Client: What surface of the target does this nanobody cover?

Consultant: A patch of an archaeal thioredoxin, made of the tryptophan and proline at its active site, neighbouring loops and part of a helix. All structures and binding effects here are computed, not measured.

Client: The target sequence is MSRPVLTDFFATWCGPCKMQTPILEELKEKLGEQVEIRKVDVDQNMEAAMKYGIRVVPTLIIEKDGEVKEKLEGVTRADALEQLLKPLIEEE

The starting nanobody is QVQLQESGGGLVQPGGSLRLSCAASGDVLSIQAVGWYRQSPGKQRELVATISVLGFLYHVYSVKGRFTISRENAKNAWYLQMNSLKPEDTGVYYCHATFYDGGDSWGQGTQVTVSS

The two are predicted to dock like this:
Amino acid sequence: MSRPVLTDFFATWCGPCKMQTPILEELKEKLGEQVEIRKVDVDQNMEAAMKYGIRVVPTLIIEKDGEVKEKLEGVTRADALEQLLKPLIEEE
Amino acid sequence: QVQLQESGGGLVQPGGSLRLSCAASGDVLSIQAVGWYRQSPGKQRELVATISVLGFLYHVYSVKGRFTISRENAKNAWYLQMNSLKPEDTGVYYCHATFYDGGDSWGQGTQVTVSS
């Protein structure tokens, strides 16, 4: 499967991280199966956070075919994410 | 069971710097993260920055690049280094701790005034 993967690195103590969740739900409703959305709690998944160099939460990582395409620190709006994801969805 | 004591506030000119300190006592091993909130005149209290005991961070966009939050493990102390201060940074700054069990605790606040 060649769809892009968007991973939301978050923490439970991070109030602004909670704002990212409904944005990702809106994005998933719009893009459907064209994108895979994952959520990772950095305090429970330190190894994953270190792998991507995550220090700030929330951070979104967009990958395609195992290659990191975007690293976005802070709450990111659905329209911005859609603009970044659409070209990756259209790639083979 | 955790007490938080802020210090380091004061009057400073625009462009100046201050370093706020928050000392924790009591059941400090229960702390998951410590952050700083501020309340400007006529506004509600807003989150400025947070750091977890594991070192993960959040800071609000308006202070990015100007404020740095840090922790000194040996002293159970947290710091907010505030550089390039602006009049809109004026307010009461509160230390806030969150706990693994979901509770929280607040300090009493320290006044920061940025004025020429």

Consultant: Numbering runs sequentially along each chain, without an antibody scheme. The binder's CDR2 makes most of the contacts, helped by CDR1 and framework L47. Each step is compared with the baseline, the best design so far.

Client: Is it correct that Y58→K, in CDR2, outperforms the baseline?

Consultant: No, it is predicted to underperform badly. Y58 rests against target P16, and the lysine variant has no reliable pose. A flat ring probably suits proline better than a flexible, charged chain does.

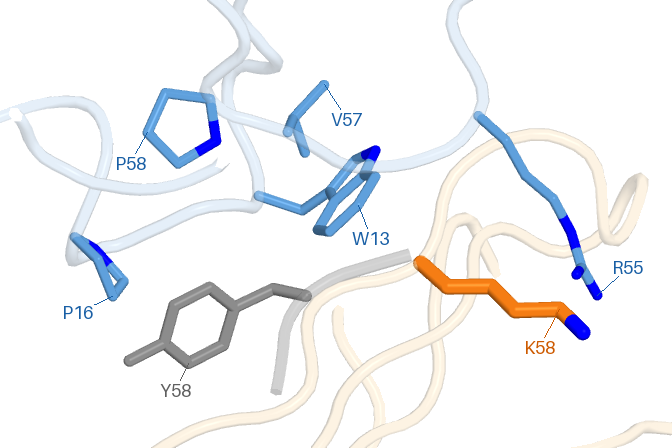
Y58→K laid onto the baseline pose near target P16, with the old side chain gray, the new one orange and target residues blue. Here and below, any dashes link polar atoms that lie close in one sampled model; a bond that most other predictions lack is treated as absent in the text.

Client: Is G55→W, also in CDR2, an improvement or a regression?

Consultant: A large predicted regression. G55 only grazes target R55, and with tryptophan the model cannot place the binder confidently. The loop may lack room for so much bulk.

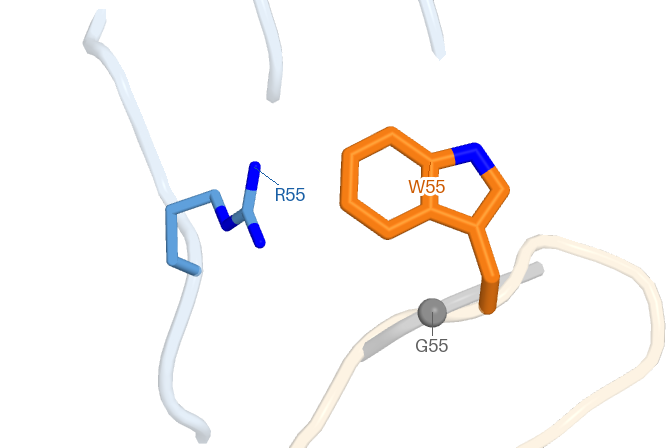
G55→W beside target R55.

Client: Is the binder worse after L54→V and Y58→K together?

Consultant: Yes, it is predicted to bind far worse. L54 lies against target D43 and Y58 against P16, but the double mutant has no dependable pose. Y58→K does similar damage alone, so this says little about valine.

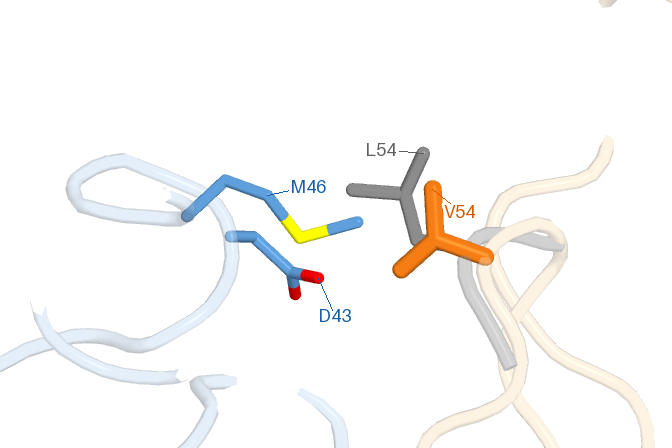
L54→V laid onto the baseline pose near target D43 and M46.

Client: Does F56→K strengthen, weaken or preserve binding?

Consultant: It weakens it greatly, by this estimate. F56, in CDR2, nestles among target W13, V42, M46, A49 and R55. Lysine leaves the pose uncertain, plausibly because it puts a charge in a mostly nonpolar pocket.

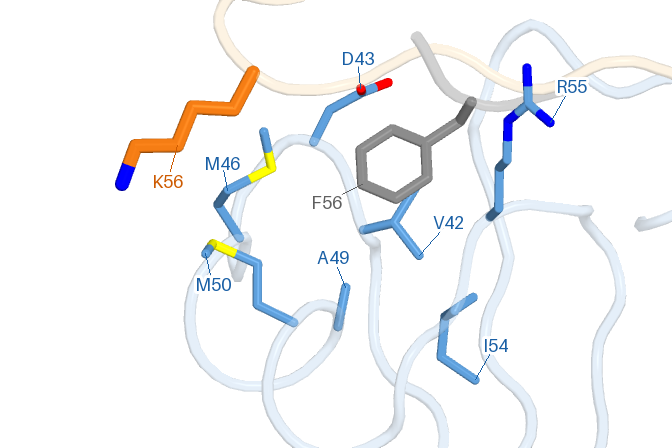
F56→K laid onto the baseline pose near target V42, M46 and A49.

Client: Might L57→D make this a weaker binder?

Consultant: Yes, much weaker in the prediction. The backbone of L57, in CDR2, hydrogen-bonds to the backbone of target R55 and V57, while its side chain touches V56. Aspartate gives no trustworthy pose, and its charge probably sits poorly against valine.

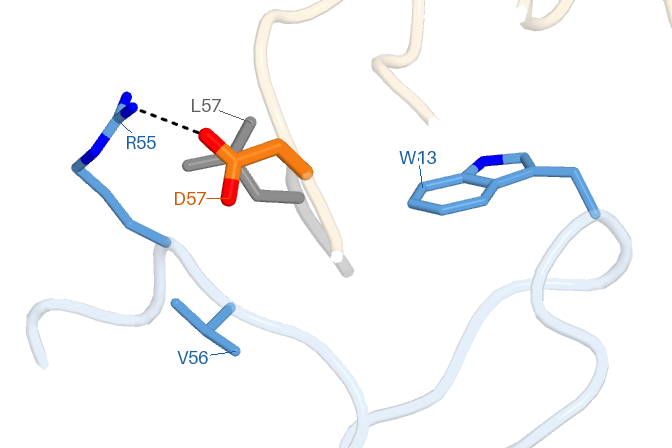
L57→D near target R55 and V56.

Client: Would L57→T be a setback?

Consultant: Yes, predicted binding worsens sharply, again without a settled pose. Threonine is neutral, so charge cannot be the whole story. It may be too short and polar to cover target V56 as leucine does.

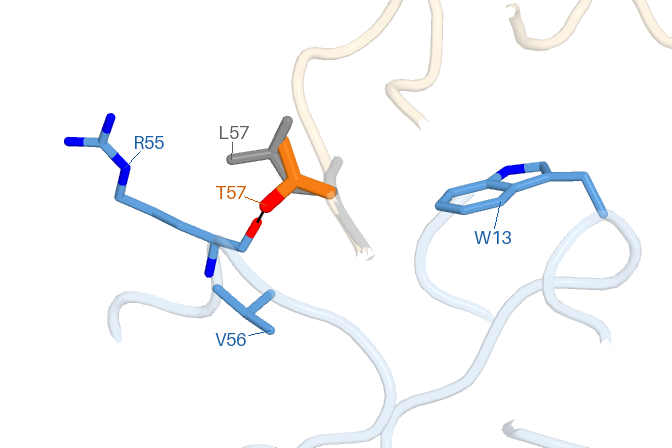
L57→T near target R55 and V56.

Client: Is it right that A33→G, in CDR1, beats the baseline?

Consultant: No, it is predicted to fall far behind. The methyl of A33 touches target W13, and without it the placement is unreliable. Lost packing or a looser backbone could be responsible.

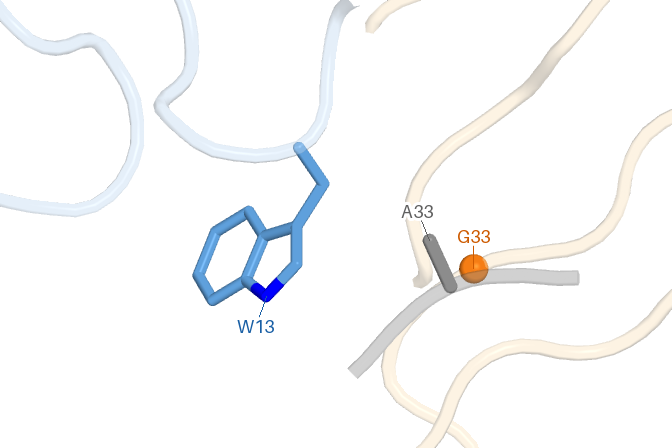
A33→G beside target W13.

Client: Is L57→N a gain or a loss?

Consultant: A predicted loss, though milder than with aspartate or threonine. No firm pose emerges here either. Asparagine is close to leucine in size, which suggests that the contact with target V56 depends on nonpolar character.

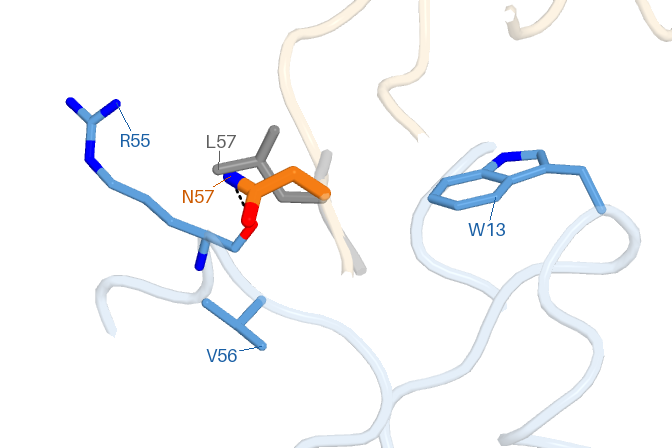
L57→N near target R55 and V56.

Client: Does the binder fare worse with L54→Y and F56→L?

Consultant: Yes, far worse by the prediction. The pair enlarges the residue beside target D43 and removes the ring from the pocket by V42 and M46. The pose is uncertain, and this step cannot separate the two effects.

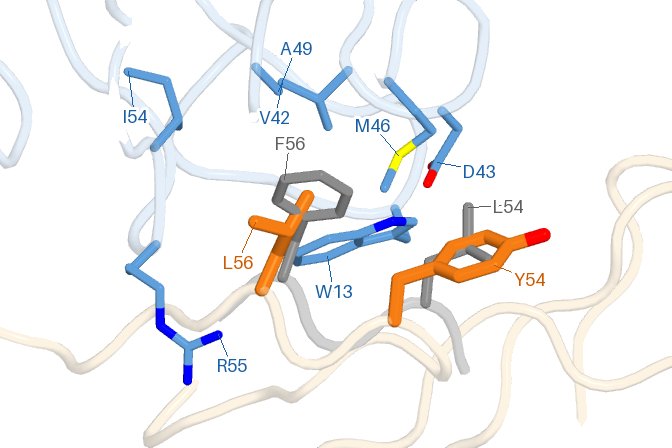
F56→L and L54→Y near target W13, V42, D43 and M46.

Client: What is your estimate for L54→V alone?

Consultant: It weakens predicted binding. Where leucine touches target D43, valine touches M46 instead, and binder F56 loses its own contact with M46. The shorter, branched side chain seems to disturb its neighbour's packing.

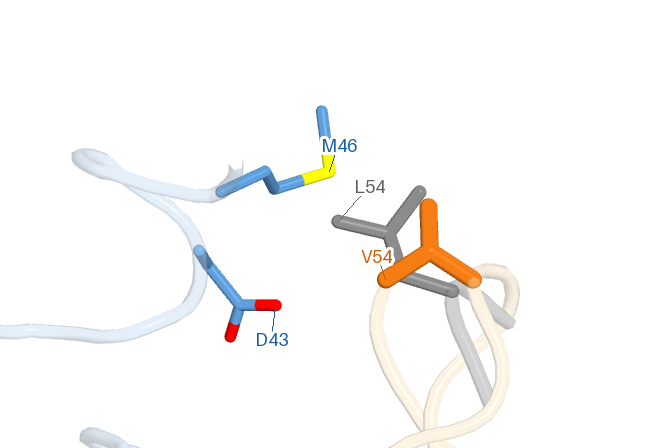
L54→V near target D43 and M46.

Client: I wonder whether L54→N with G55→D makes a weaker binder.

Consultant: Stronger, in fact, as modelled, so this becomes the baseline. L54 merely leans on target D43, whereas N54 hydrogen-bonds to it and packs against M46. Position 55 goes from brushing target R55 to forming a hydrogen bond with it involving the backbone. An amide is a natural partner for a carboxylate, but neither mutation can take the credit alone.

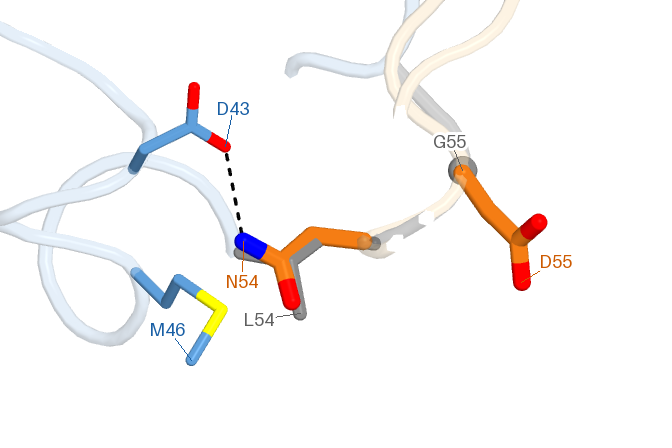
L54→N and G55→D, with target D43 and M46.

Client: Would S52→G, in CDR2, be a move backward?

Consultant: No, a predicted move forward, and it joins the baseline. Serine packs against target W13, while glycine hardly reaches it. The contacts do not explain the gain, though glycine might let the loop settle more comfortably.

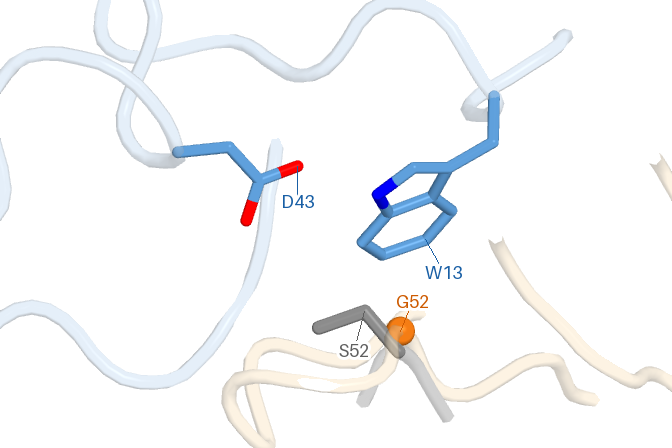
S52→G near target W13 and D43.

Client: Can I say that I51→W outperforms the baseline?

Consultant: No, it is predicted to do far worse, with no dependable pose. I51, at the start of CDR2, scarcely contacts target W13, so tryptophan may disrupt the nanobody's own packing.

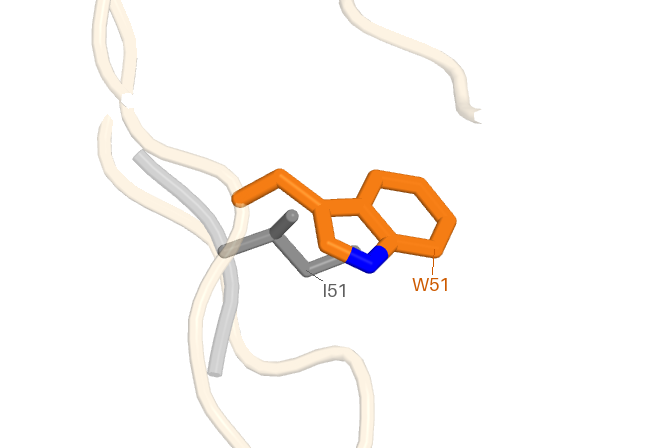
I51→W, with no target residue close enough to draw.

Client: Is L57→K an improvement or a regression?

Consultant: A predicted regression. Lysine keeps the backbone hydrogen bonds to target R55 and V57, but loses the packing against R55 that leucine has in this baseline. A positive charge is probably unwelcome beside arginine.

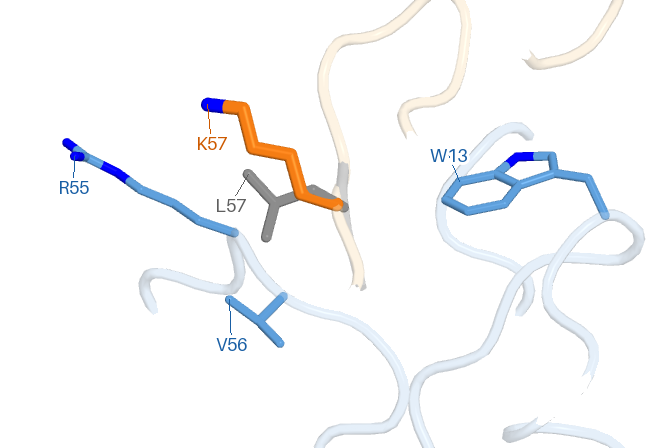
L57→K near target R55 and V56.

Client: Is the binder worse after Q32→F, in CDR1?

Consultant: Yes, it is expected to bind much worse. Q32 now hydrogen-bonds to target T12 as well as lying against W13. The phenylalanine variant has no reliable pose, perhaps because its side chain cannot supply that bond.

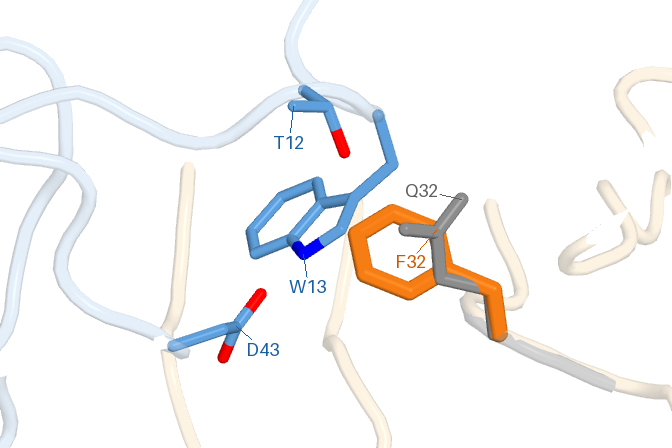
Q32→F laid onto the baseline pose near target T12 and W13.

Client: Does F56→R strengthen, weaken or preserve binding?

Consultant: It weakens it severely, by this estimate. The pocket around F56 now includes target I54, and arginine leaves the binder without a convincing placement. As with lysine, burying a charge is the likely cost.

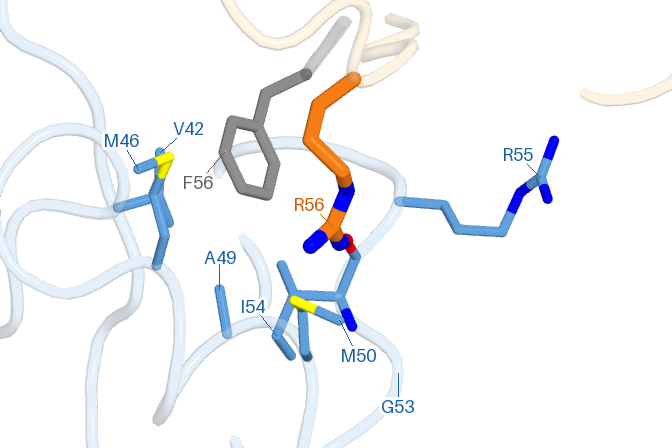
F56→R near target V42, M46, A49 and I54.

Client: Could you tell me whether L57→F makes it weaker?

Consultant: Stronger, according to the prediction, and it is carried forward. Phenylalanine keeps the backbone hydrogen bonds and packs against both target R55 and V56, where the baseline leucine packs only on R55. A broader nonpolar face probably covers this stretch better.

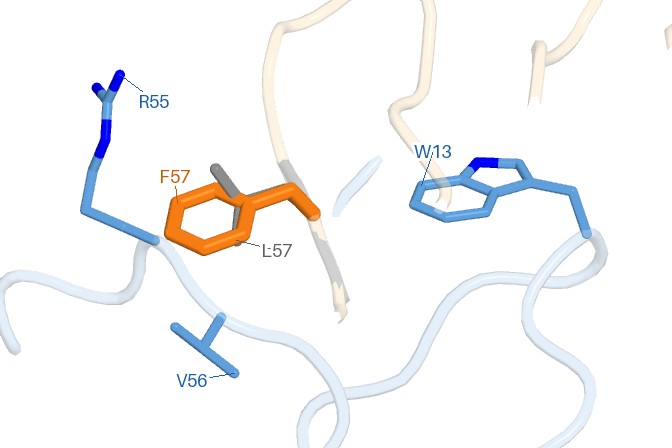
L57→F near target R55 and V56.

Client: Would N54→D set the binder back?

Consultant: Yes, predicted binding drops steeply and the pose becomes uncertain. N54 hydrogen-bonds to target D43 and touches M46. Aspartate has nearly the same shape, but swaps a hydrogen-bond donor for a negative charge that likely repels D43.

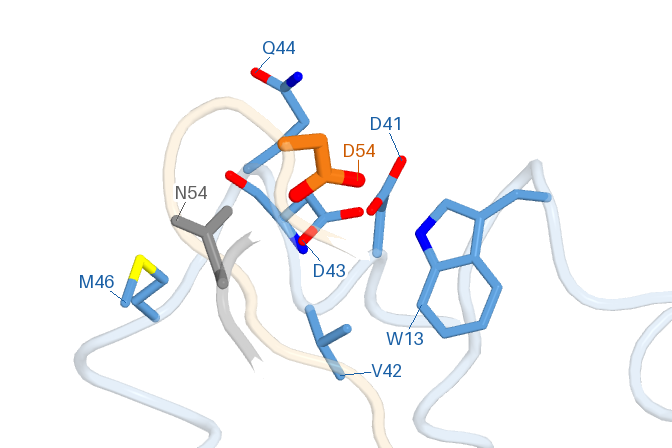
N54→D laid onto the baseline pose near target D41, D43 and M46.

Client: Is it correct that F56→L alone outperforms the baseline?

Consultant: No, it is predicted to underperform by a wide margin, with no secure pose. Leucine is nonpolar, so that property alone seems insufficient. The pocket around target V42, M46 and I54 appears to need the ring's size and shape.

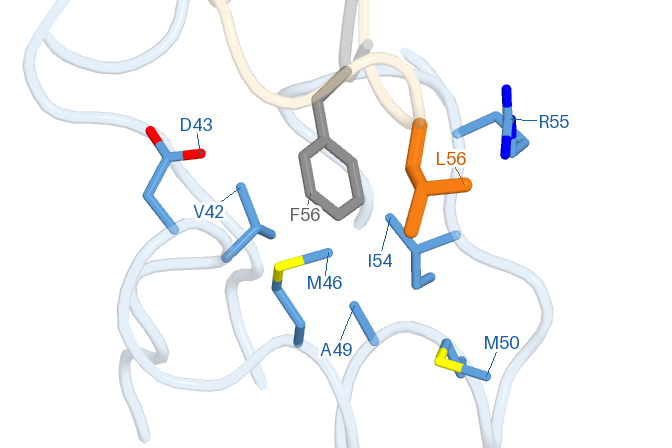
F56→L laid onto the baseline pose near target V42, M46 and I54.

Client: Which design is best overall?

Consultant: The one carrying S52→G, L54→N, G55→D and L57→F. It has a confidently modelled interface and is predicted to bind far better than the start.

Its sequence is QVQLQESGGGLVQPGGSLRLSCAASGDVLSIQAVGWYRQSPGKQRELVATIGVNDFFYHVYSVKGRFTISRENAKNAWYLQMNSLKPEDTGVYYCHATFYDGGDSWGQGTQVTVSS

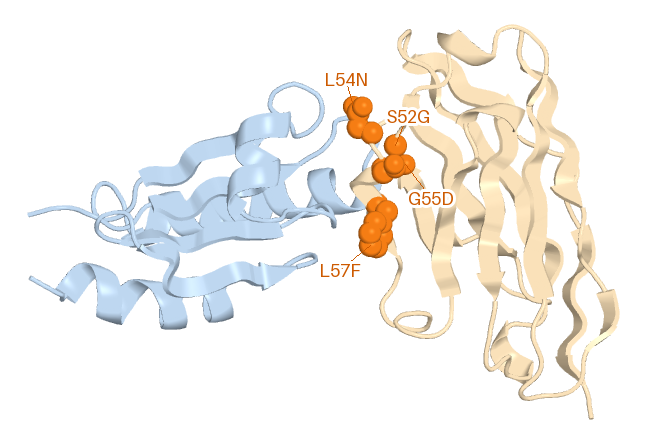
The final complex, with the target pale blue, the binder pale orange and side chains that differ from the start as orange spheres.

Client: So what does this target want from a binder?

Consultant: The predictions favor an aromatic core in CDR2. Binder F56 fills the pocket between target W13, V42, M46, A49, I54 and R55. Binder F57 pairs with the backbone of target R55 and V57 while covering R55 and V56, and binder Y58 lies against target P16 and V57.

Around that core, they favor keeping binder Q32, A33 and T50 against target W13, with Q32 bonded to T12, and binder L47 against target P16. They also favor glycine at binder 52 and a neutral hydrogen-bond donor, N54, facing target D43. D55 arrives with N54, but is not among the final contacts and its own value is unresolved.

On the binder, they argue against positive charge or leucine at 56, polar or charged residues at 57, lysine at 58, aspartate or valine at 54, tryptophan at 51 or 55, phenylalanine at 32 and glycine at 33.